Student: The target is a bacterial DUF6265 domain-containing protein.

Target sequence: MKMTWLKSAGTAALLLMSSTLTWAQPPAATIEDLAWMTGNYAGQLGPNTLEENWIGAEAGSIAAMVRMTGPDGTSMFEMITIEEVDGSLVLHLQQFDPGFKPRTAAPLKMELSMIRDNHVHFNNVGSEGMRRLGYTLSGDTFTIHIDQPNGQTMNIELQKRELW

Starting minibinder: SKEEEEKAIALLKELVSSLLSSKDKKPLTKDEFISKAQAYLFFNGLPPTPSFQKLAEEAFKFYIKNQ

Predicted complex (target, then binder):
Amino acid sequence: MKMTWLKSAGTAALLLMSSTLTWAQPPAATIEDLAWMTGNYAGQLGPNTLEENWIGAEAGSIAAMVRMTGPDGTSMFEMITIEEVDGSLVLHLQQFDPGFKPRTAAPLKMELSMIRDNHVHFNNVGSEGMRRLGYTLSGDTFTIHIDQPNGQTMNIELQKRELW
Amino acid sequence: SKEEEEKAIALLKELVSSLLSSKDKKPLTKDEFISKAQAYLFFNGLPPTPSFQKLAEEAFKFYIKNQ
Repeated sequence: MKMTWLKSAGTAALLLMSSTLTWAQPPAATIEDLAWMTGNYAGQLGPNTLEENWIGAEAGSIAAMVRMTGPDGTSMFEMITIEEVDGSLVLHLQQFDPGFKPRTAAPLKMELSMIRDNHVHFNNVGSEGMRRLGYTLSGDTFTIHIDQPNGQTMNIELQKRELW
Repeated sequence: SKEEEEKAIALLKELVSSLLSSKDKKPLTKDEFISKAQAYLFFNGLPPTPSFQKLAEEAFKFYIKNQ
């Protein structure tokens, strides 16, 4: 009885020690670390304008609306939220057709993978969709970095502008 | 799908027309063009596939020929 209980206690301790190995966790961050993203940014994508609108970082979140417009009107909306979760950051993203009609059954979920001054990357935690989403701001140039499942990288440069 | 390929072709024609009508701009390299083409398809709900990659490469050939 005493030896069986010690083996069970030892097994439980090993499992607890494994669950506390935090050096495999996503990078630590707060939402204020993304305050540099706040602004309006736009650029040309074919005959269309791609626009990203990032609101203020506060209360544990930041959010954006993305819109694509052109000669025939608006063709796409996209919503992005980034929230503090368990000492790191989680991103959700979904694209919509006009009329707020989702293009996917559920939002894409991504977890913080790297953060530096004016530079952030998120990795997809599922099997579907883009693998990595990143943003940089250098001067007035806001760049979207997208890594696709087929290994292709897309970089979309937007310029900071003042609305009004 | 066949509908998606038809949409991709139409979008790539729009992209090429826009690029060719932009005067005083430096021509895009193949890599720059393909990146823009994939981004344009992606934001129109068509994420990259091998068939869309082929279509983008064909569109690039037309773009360069008509510079």

All structures and binding effects here are computed predictions rather than measurements.

The first mutant makes binder substitutions S18->A and F42->Y. S18, in helix 1, touches target G46 and P47, hydrogen-bonding to the G46 backbone. F42, in helix 2, meets target M130, I146 and M154. What happens?

Tutor: Predicted affinity increases, so this becomes the template, the design subsequent mutants build on. A18 loses the hydrogen bond but keeps both neighbors. Y42 retains the hydrophobic contacts and adds target Q95, which may suit its hydroxyl. Either substitution could be responsible.

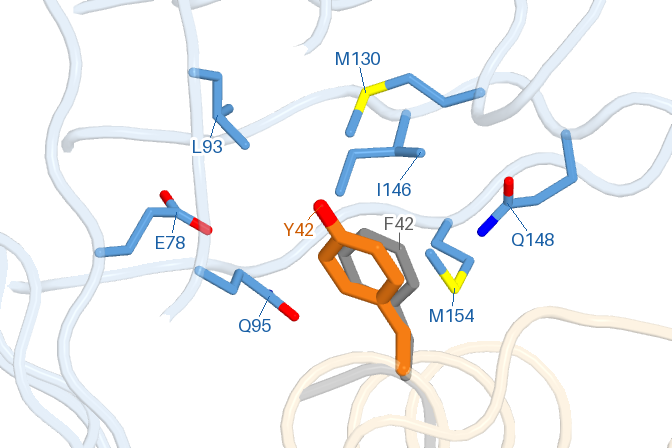
F42->Y, with the old side chain gray, the new one orange, and target residues including Q95, M130, I146 and M154 blue. Throughout, dashed lines are the polar contacts of just the one model drawn; only those that persist from model to model count as bonds in the text.

Student: What about A18->S, Q38->M, N44->M and Q53->M? A18 touches target G46 and P47, and Q38 target Q152 and M154. N44 grazes target M68 and R103, while Q53, in helix 3, grazes target Q152.

Tutor: Predicted affinity is essentially unchanged, and the template stays. S18 regains its hydrogen bond, M44 meets target M68 and S75, and M53 meets target Q152. Lost contacts with target P47, M154 and L45 may offset these gains.

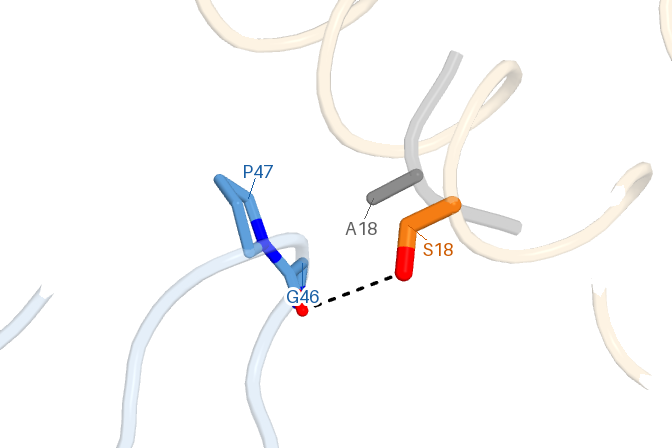
A18->S beside target G46 and P47.

Student: Next come S35->N, P48->L and Q53->M. S35, in helix 2, hydrogen-bonds to the target's N155 backbone, loop residue P48 touches target Q148, and Q53 brushes target Q152.

Tutor: This mutant comes out ahead in the prediction and becomes the template. N35 and L48 preserve those contacts and both add target M154, while M53 settles against target Q152. Fuller burial of that methionine plausibly helps.

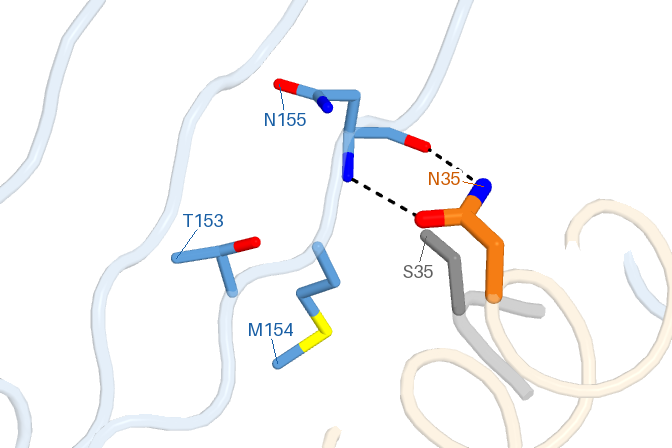
S35->N beside target T153, M154 and N155.

Student: And N35->E with F43->A? N35 contacts target M154 and N155. F43, in helix 2, nestles among target L45, L50, M68, M76 and I156, its backbone hydrogen-bonding to target R103.

Tutor: Predicted affinity decreases sharply, and no reliable binding arrangement emerges. Removing the ring probably empties a hydrophobic pocket, though the new charge may also hurt.

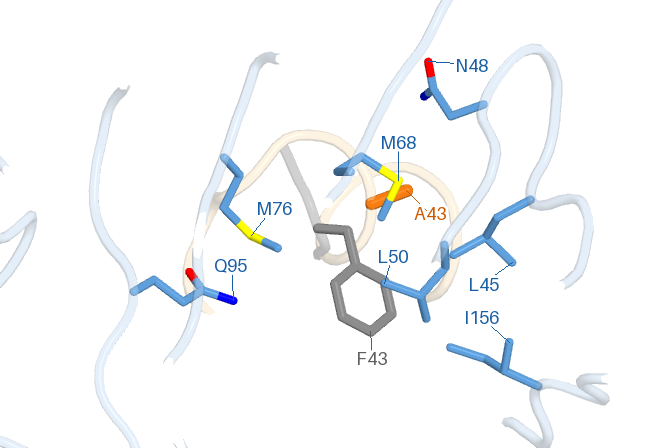
F43->A among target L45, L50, M68, M76 and I156.

Student: How do A18->S and D24->G fare? A18 rests on target G46 and P47; loop residue D24 has no lasting target contact.

Tutor: The predicted effect is neutral, leaving the template in place. S18 hydrogen-bonds to target G46 again, perhaps merely replacing a bond to water. G24 stays off the interface.

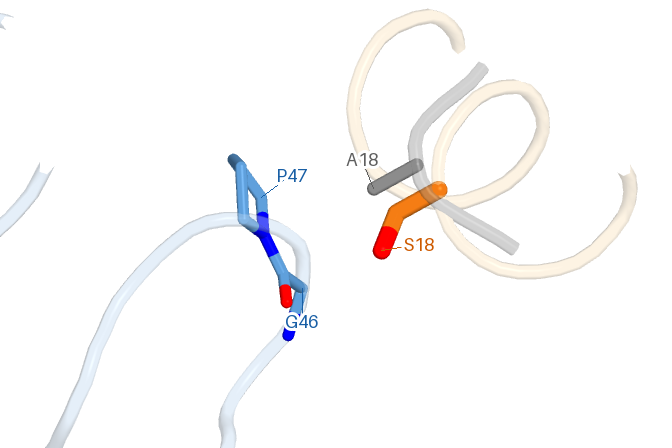
A18->S near target G46 and P47.

Student: What of E14->M and Y40->M? E14, in helix 1, skims target P47, and Y40, in helix 2, lies against target L45 and P47.

Tutor: The mutant comes out behind in the prediction. M14 now touches target P47, but M40 keeps only target L45. A flat ring may cover the proline better than a flexible chain, although neither substitution is tested alone.

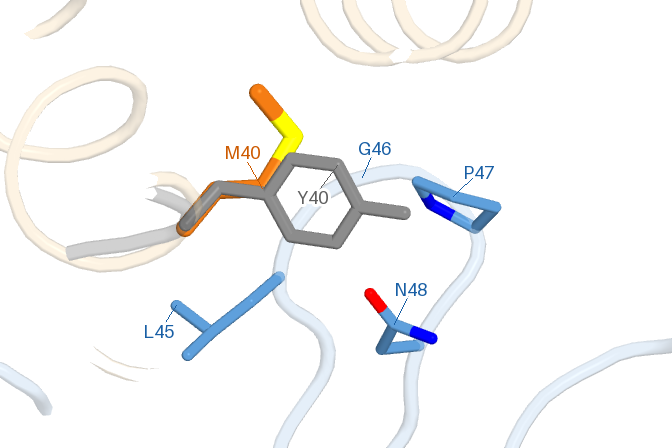
Y40->M beside target L45, G46, P47 and N48.

Student: Suppose A18->S accompanies P50->D. A18 adjoins target G46 and P47, while P50, in helix 3, has no stable target partner.

Tutor: Predicted affinity holds level, so the template stands. The serine's hydrogen bond returns and D50 brushes target N150, apparently adding little.

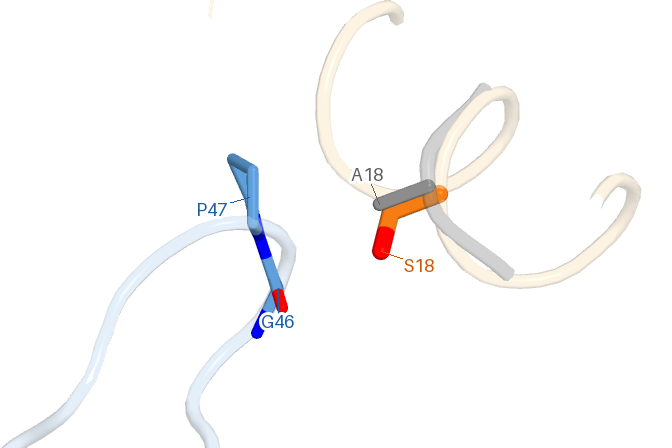
A18->S with target loop residues G46 and P47.

Student: Consider L15->T, Y42->T and G45->W. L15, in helix 1, grazes target G46; Y42 meets target M130, I146 and M154; loop residue G45 skims target Q95 and R103.

Tutor: The predicted effect is strongly negative, and the binder cannot be placed with confidence. Threonine may be too small to replace the ring, tryptophan may crowd the loop, and losing leucine could loosen the fold.

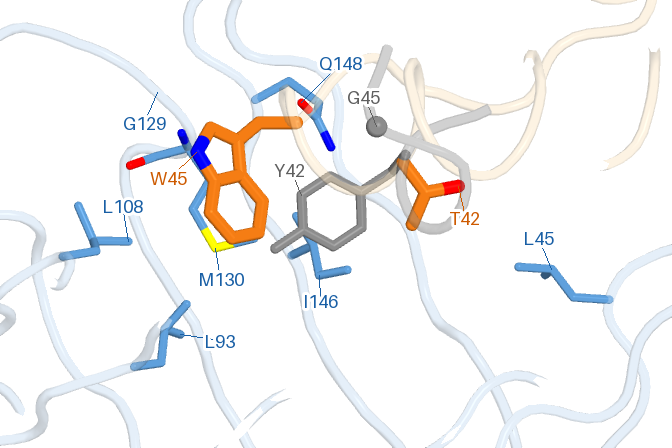
Y42->T and G45->W with target residues including L93, M130 and I146.

Student: What about E14->K, S22->E, K36->L and Q38->M? E14 grazes target P47, and loop residue S22 has no steady partner. In helix 2, K36 brushes target Q44 and L45, while Q38 touches target M154 and hydrogen-bonds to the target's T153 backbone.

Tutor: Predicted affinity increases, and all four enter the template. K14 forms a salt bridge with target D72, and L36 rests against target L45. E22 remains free, M38 only grazes target Q148 and M154, and binder L48 gains target P149. Charge pairing and hydrophobic packing plausibly outweigh the lost hydrogen bond and the reduced contacts of binder A18 and A39.

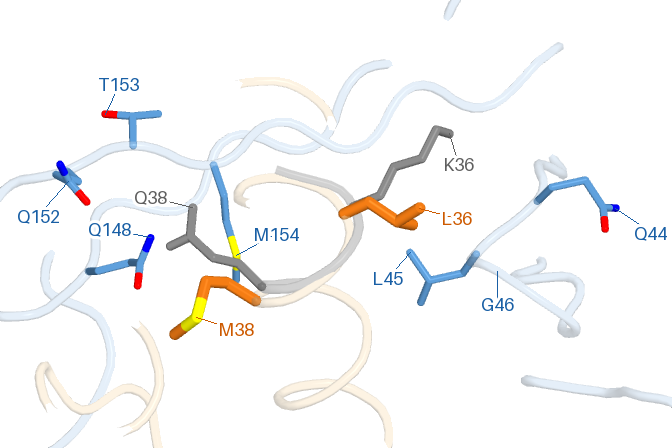
Q38->M and K36->L with target residues including L45, Q148, T153 and M154.

Student: And A10->G, N44->M and I64->D? Of these helical residues, only N44 reaches the target, lightly, at M68 and R103.

Tutor: The prediction is about even, and the template remains. M44 lies against target M68 and S75, while binder M53 loses target Q152, possibly a balanced trade.

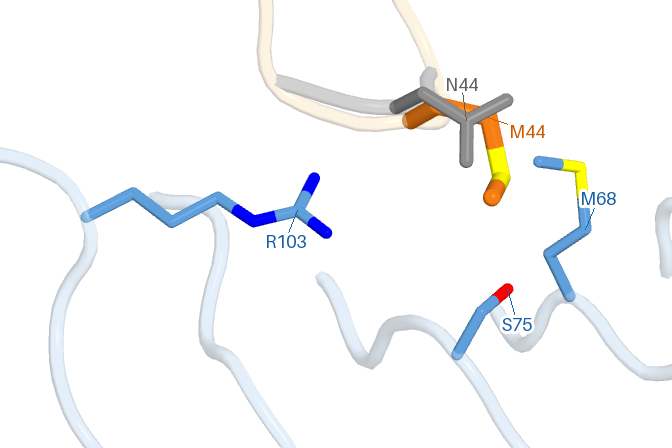
N44->M beside target M68, S75 and R103.

Student: Next are L15->D, F43->V and G45->W. L15 skims target G46 and P47, F43 occupies the pocket around target L50 and M76, and G45 brushes target Q95 and R103.

Tutor: This comes out far behind in the prediction, without a dependable bound structure. Valine probably underfills the pocket, but the aspartate's charge or the tryptophan's bulk could also be disruptive.

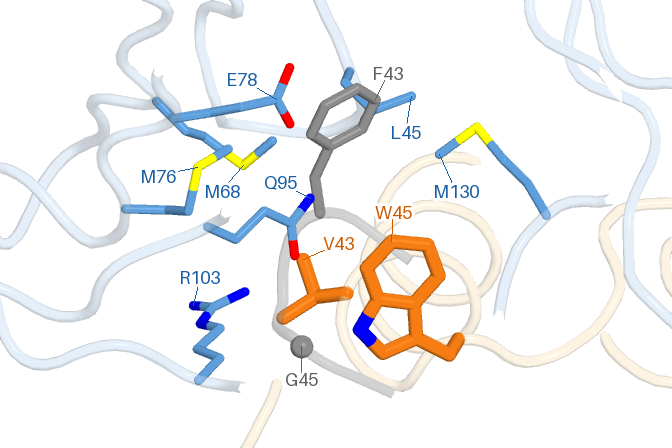
F43->V and G45->W with target residues including M68, M76, Q95 and R103.

Student: What follows from N35->Q and A39->T? N35 touches target M154 and bonds to the target's N155 backbone; A39, in helix 2, touches target I156.

Tutor: Predicted affinity decreases greatly. Q35 bonds to the target's T153 backbone instead, and T39 adds target L45, but binder Y42 and L48 lose target M154 and P149, respectively. The larger side chains may shift a closely fitted helix.

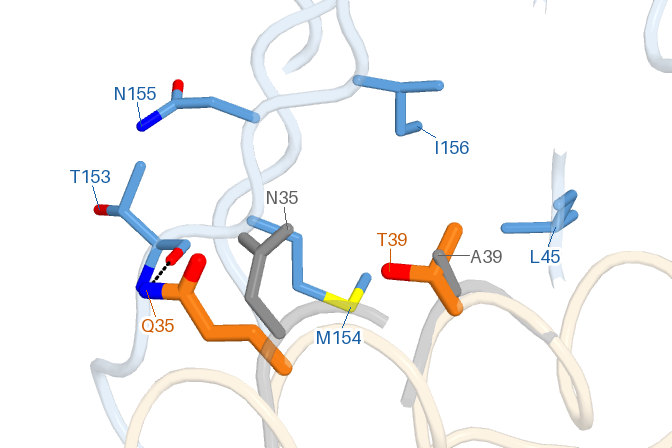
N35->Q and A39->T beside target L45 and T153 through I156.

Student: How about Y40->Q with G45->W? Y40 covers target L45 and P47; G45 lightly meets target Q95 and R103.

Tutor: The predicted effect is negative and large, with no trustworthy placement. Every mutant containing G45->W behaves this way, which casts suspicion on tryptophan, but each also removes an interface ring.

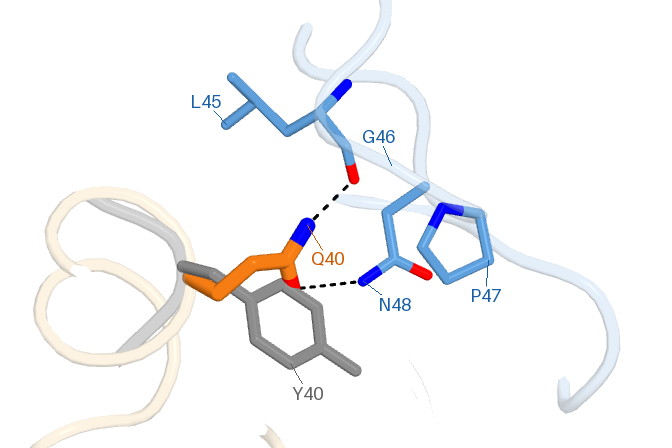
Y40->Q beside target L45, G46, P47 and N48.

Student: And N44->M with A56->I? N44 grazes target M68 and R103; A56, in helix 3, lacks a regular target contact.

Tutor: Predicted affinity hardly moves, so the template is kept. M44 again meets target M68 and S75, binder Y40 gains target N48, and I56 stays clear. The added contacts don't explain the tie.

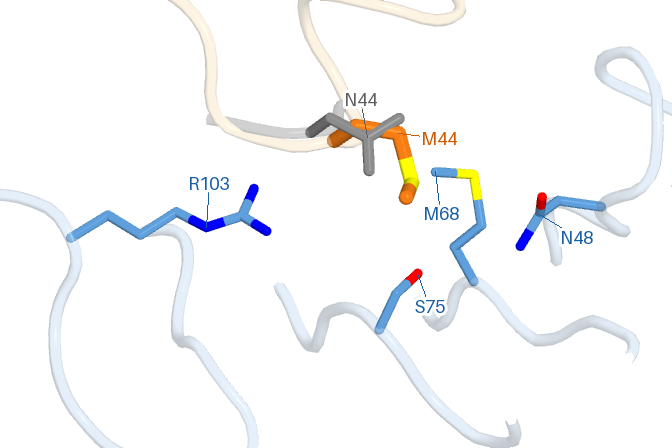
N44->M with target N48, M68, S75 and R103.

Student: What about I9->R in helix 1, with K61->E and K65->A in helix 3? None consistently touches the target.

Tutor: The predicted effect is neutral, and the template carries on. The replacements also stay off the interface, which may explain the tolerance, although binder Y42 loses target M154 and binder M53 loses target Q152.

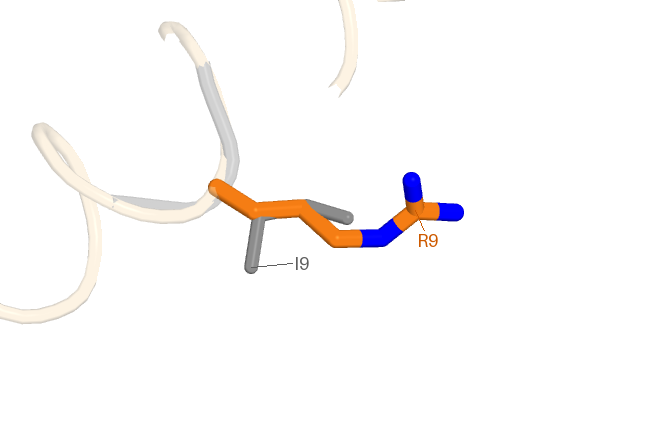
I9->R, with no target residue near enough to draw.

Student: Take N35->Q, L36->M, M38->Y and Y42->H. N35 contacts target M154 and N155, and L36 target L45. M38 brushes target Q148 and M154, while Y42 meets target M130, I146 and M154.

Tutor: The mutant comes out far behind in the prediction. Q35 keeps the backbone bond and Y38 meets target Q152 and M154, but M36 only skims target L45 and G46. H42 retains just target M154, and binder L48 loses target P149 and M154. The smaller, more polar histidine probably suits this hydrophobic patch poorly, though the other substitutions may contribute.

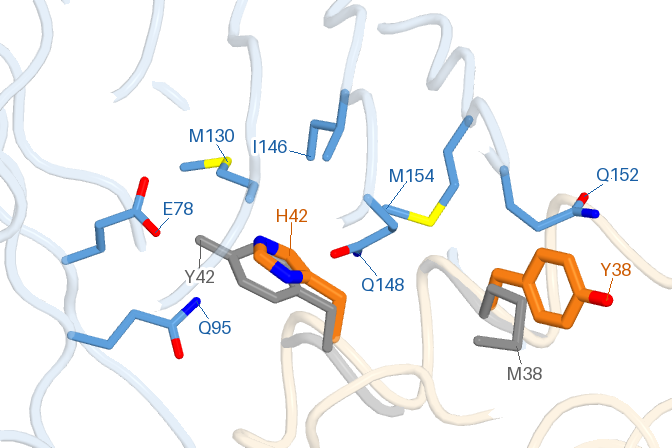
Y42->H and M38->Y with target residues including M130, I146, Q152 and M154.

Student: Which design is best overall?

Tutor: The template carrying E14->K, S18->A, S22->E, S35->N, K36->L, Q38->M, F42->Y, P48->L and Q53->M. It comes out far ahead of the start in the prediction, with a confidently modeled interface.

Final sequence: SKEEEEKAIALLKKLVSALLSEKDKKPLTKDEFINLAMAYLYFNGLPLTPSFMKLAEEAFKFYIKNQ

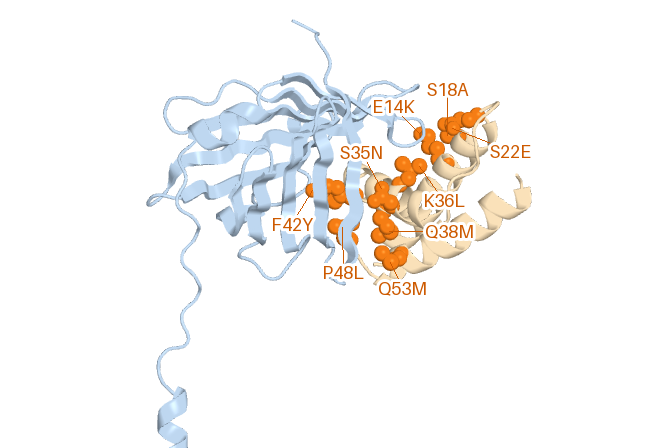
The final complex, with the target pale blue, the binder pale orange, and side chains that differ from the start as orange spheres.

Student: What does this target want from a binder?

Tutor: The predictions favor aromatic side chains on binder helix 2, laid against the target's hydrophobic strands: F43 in the pocket of target L45, L50, M68, M76 and I156; Y42 on target M130, I146 and M154; and Y40 over target L45 and P47. Alongside these, they favor a small A39 and an N35 that hydrogen-bonds to the target's N155 backbone.

Around that core, they favor hydrophobic L36 on target L45, L48 near target M154, and positive K14 opposite target D72. These arrived in groups, so individual credit is uncertain.

Serine at binder position 18, methionine at 44 and remote substitutions bring no evident predicted gain. The predictions argue against shrinking the three aromatic residues, lengthening N35, enlarging A39 or putting tryptophan at binder position 45, though each is seen only alongside other substitutions.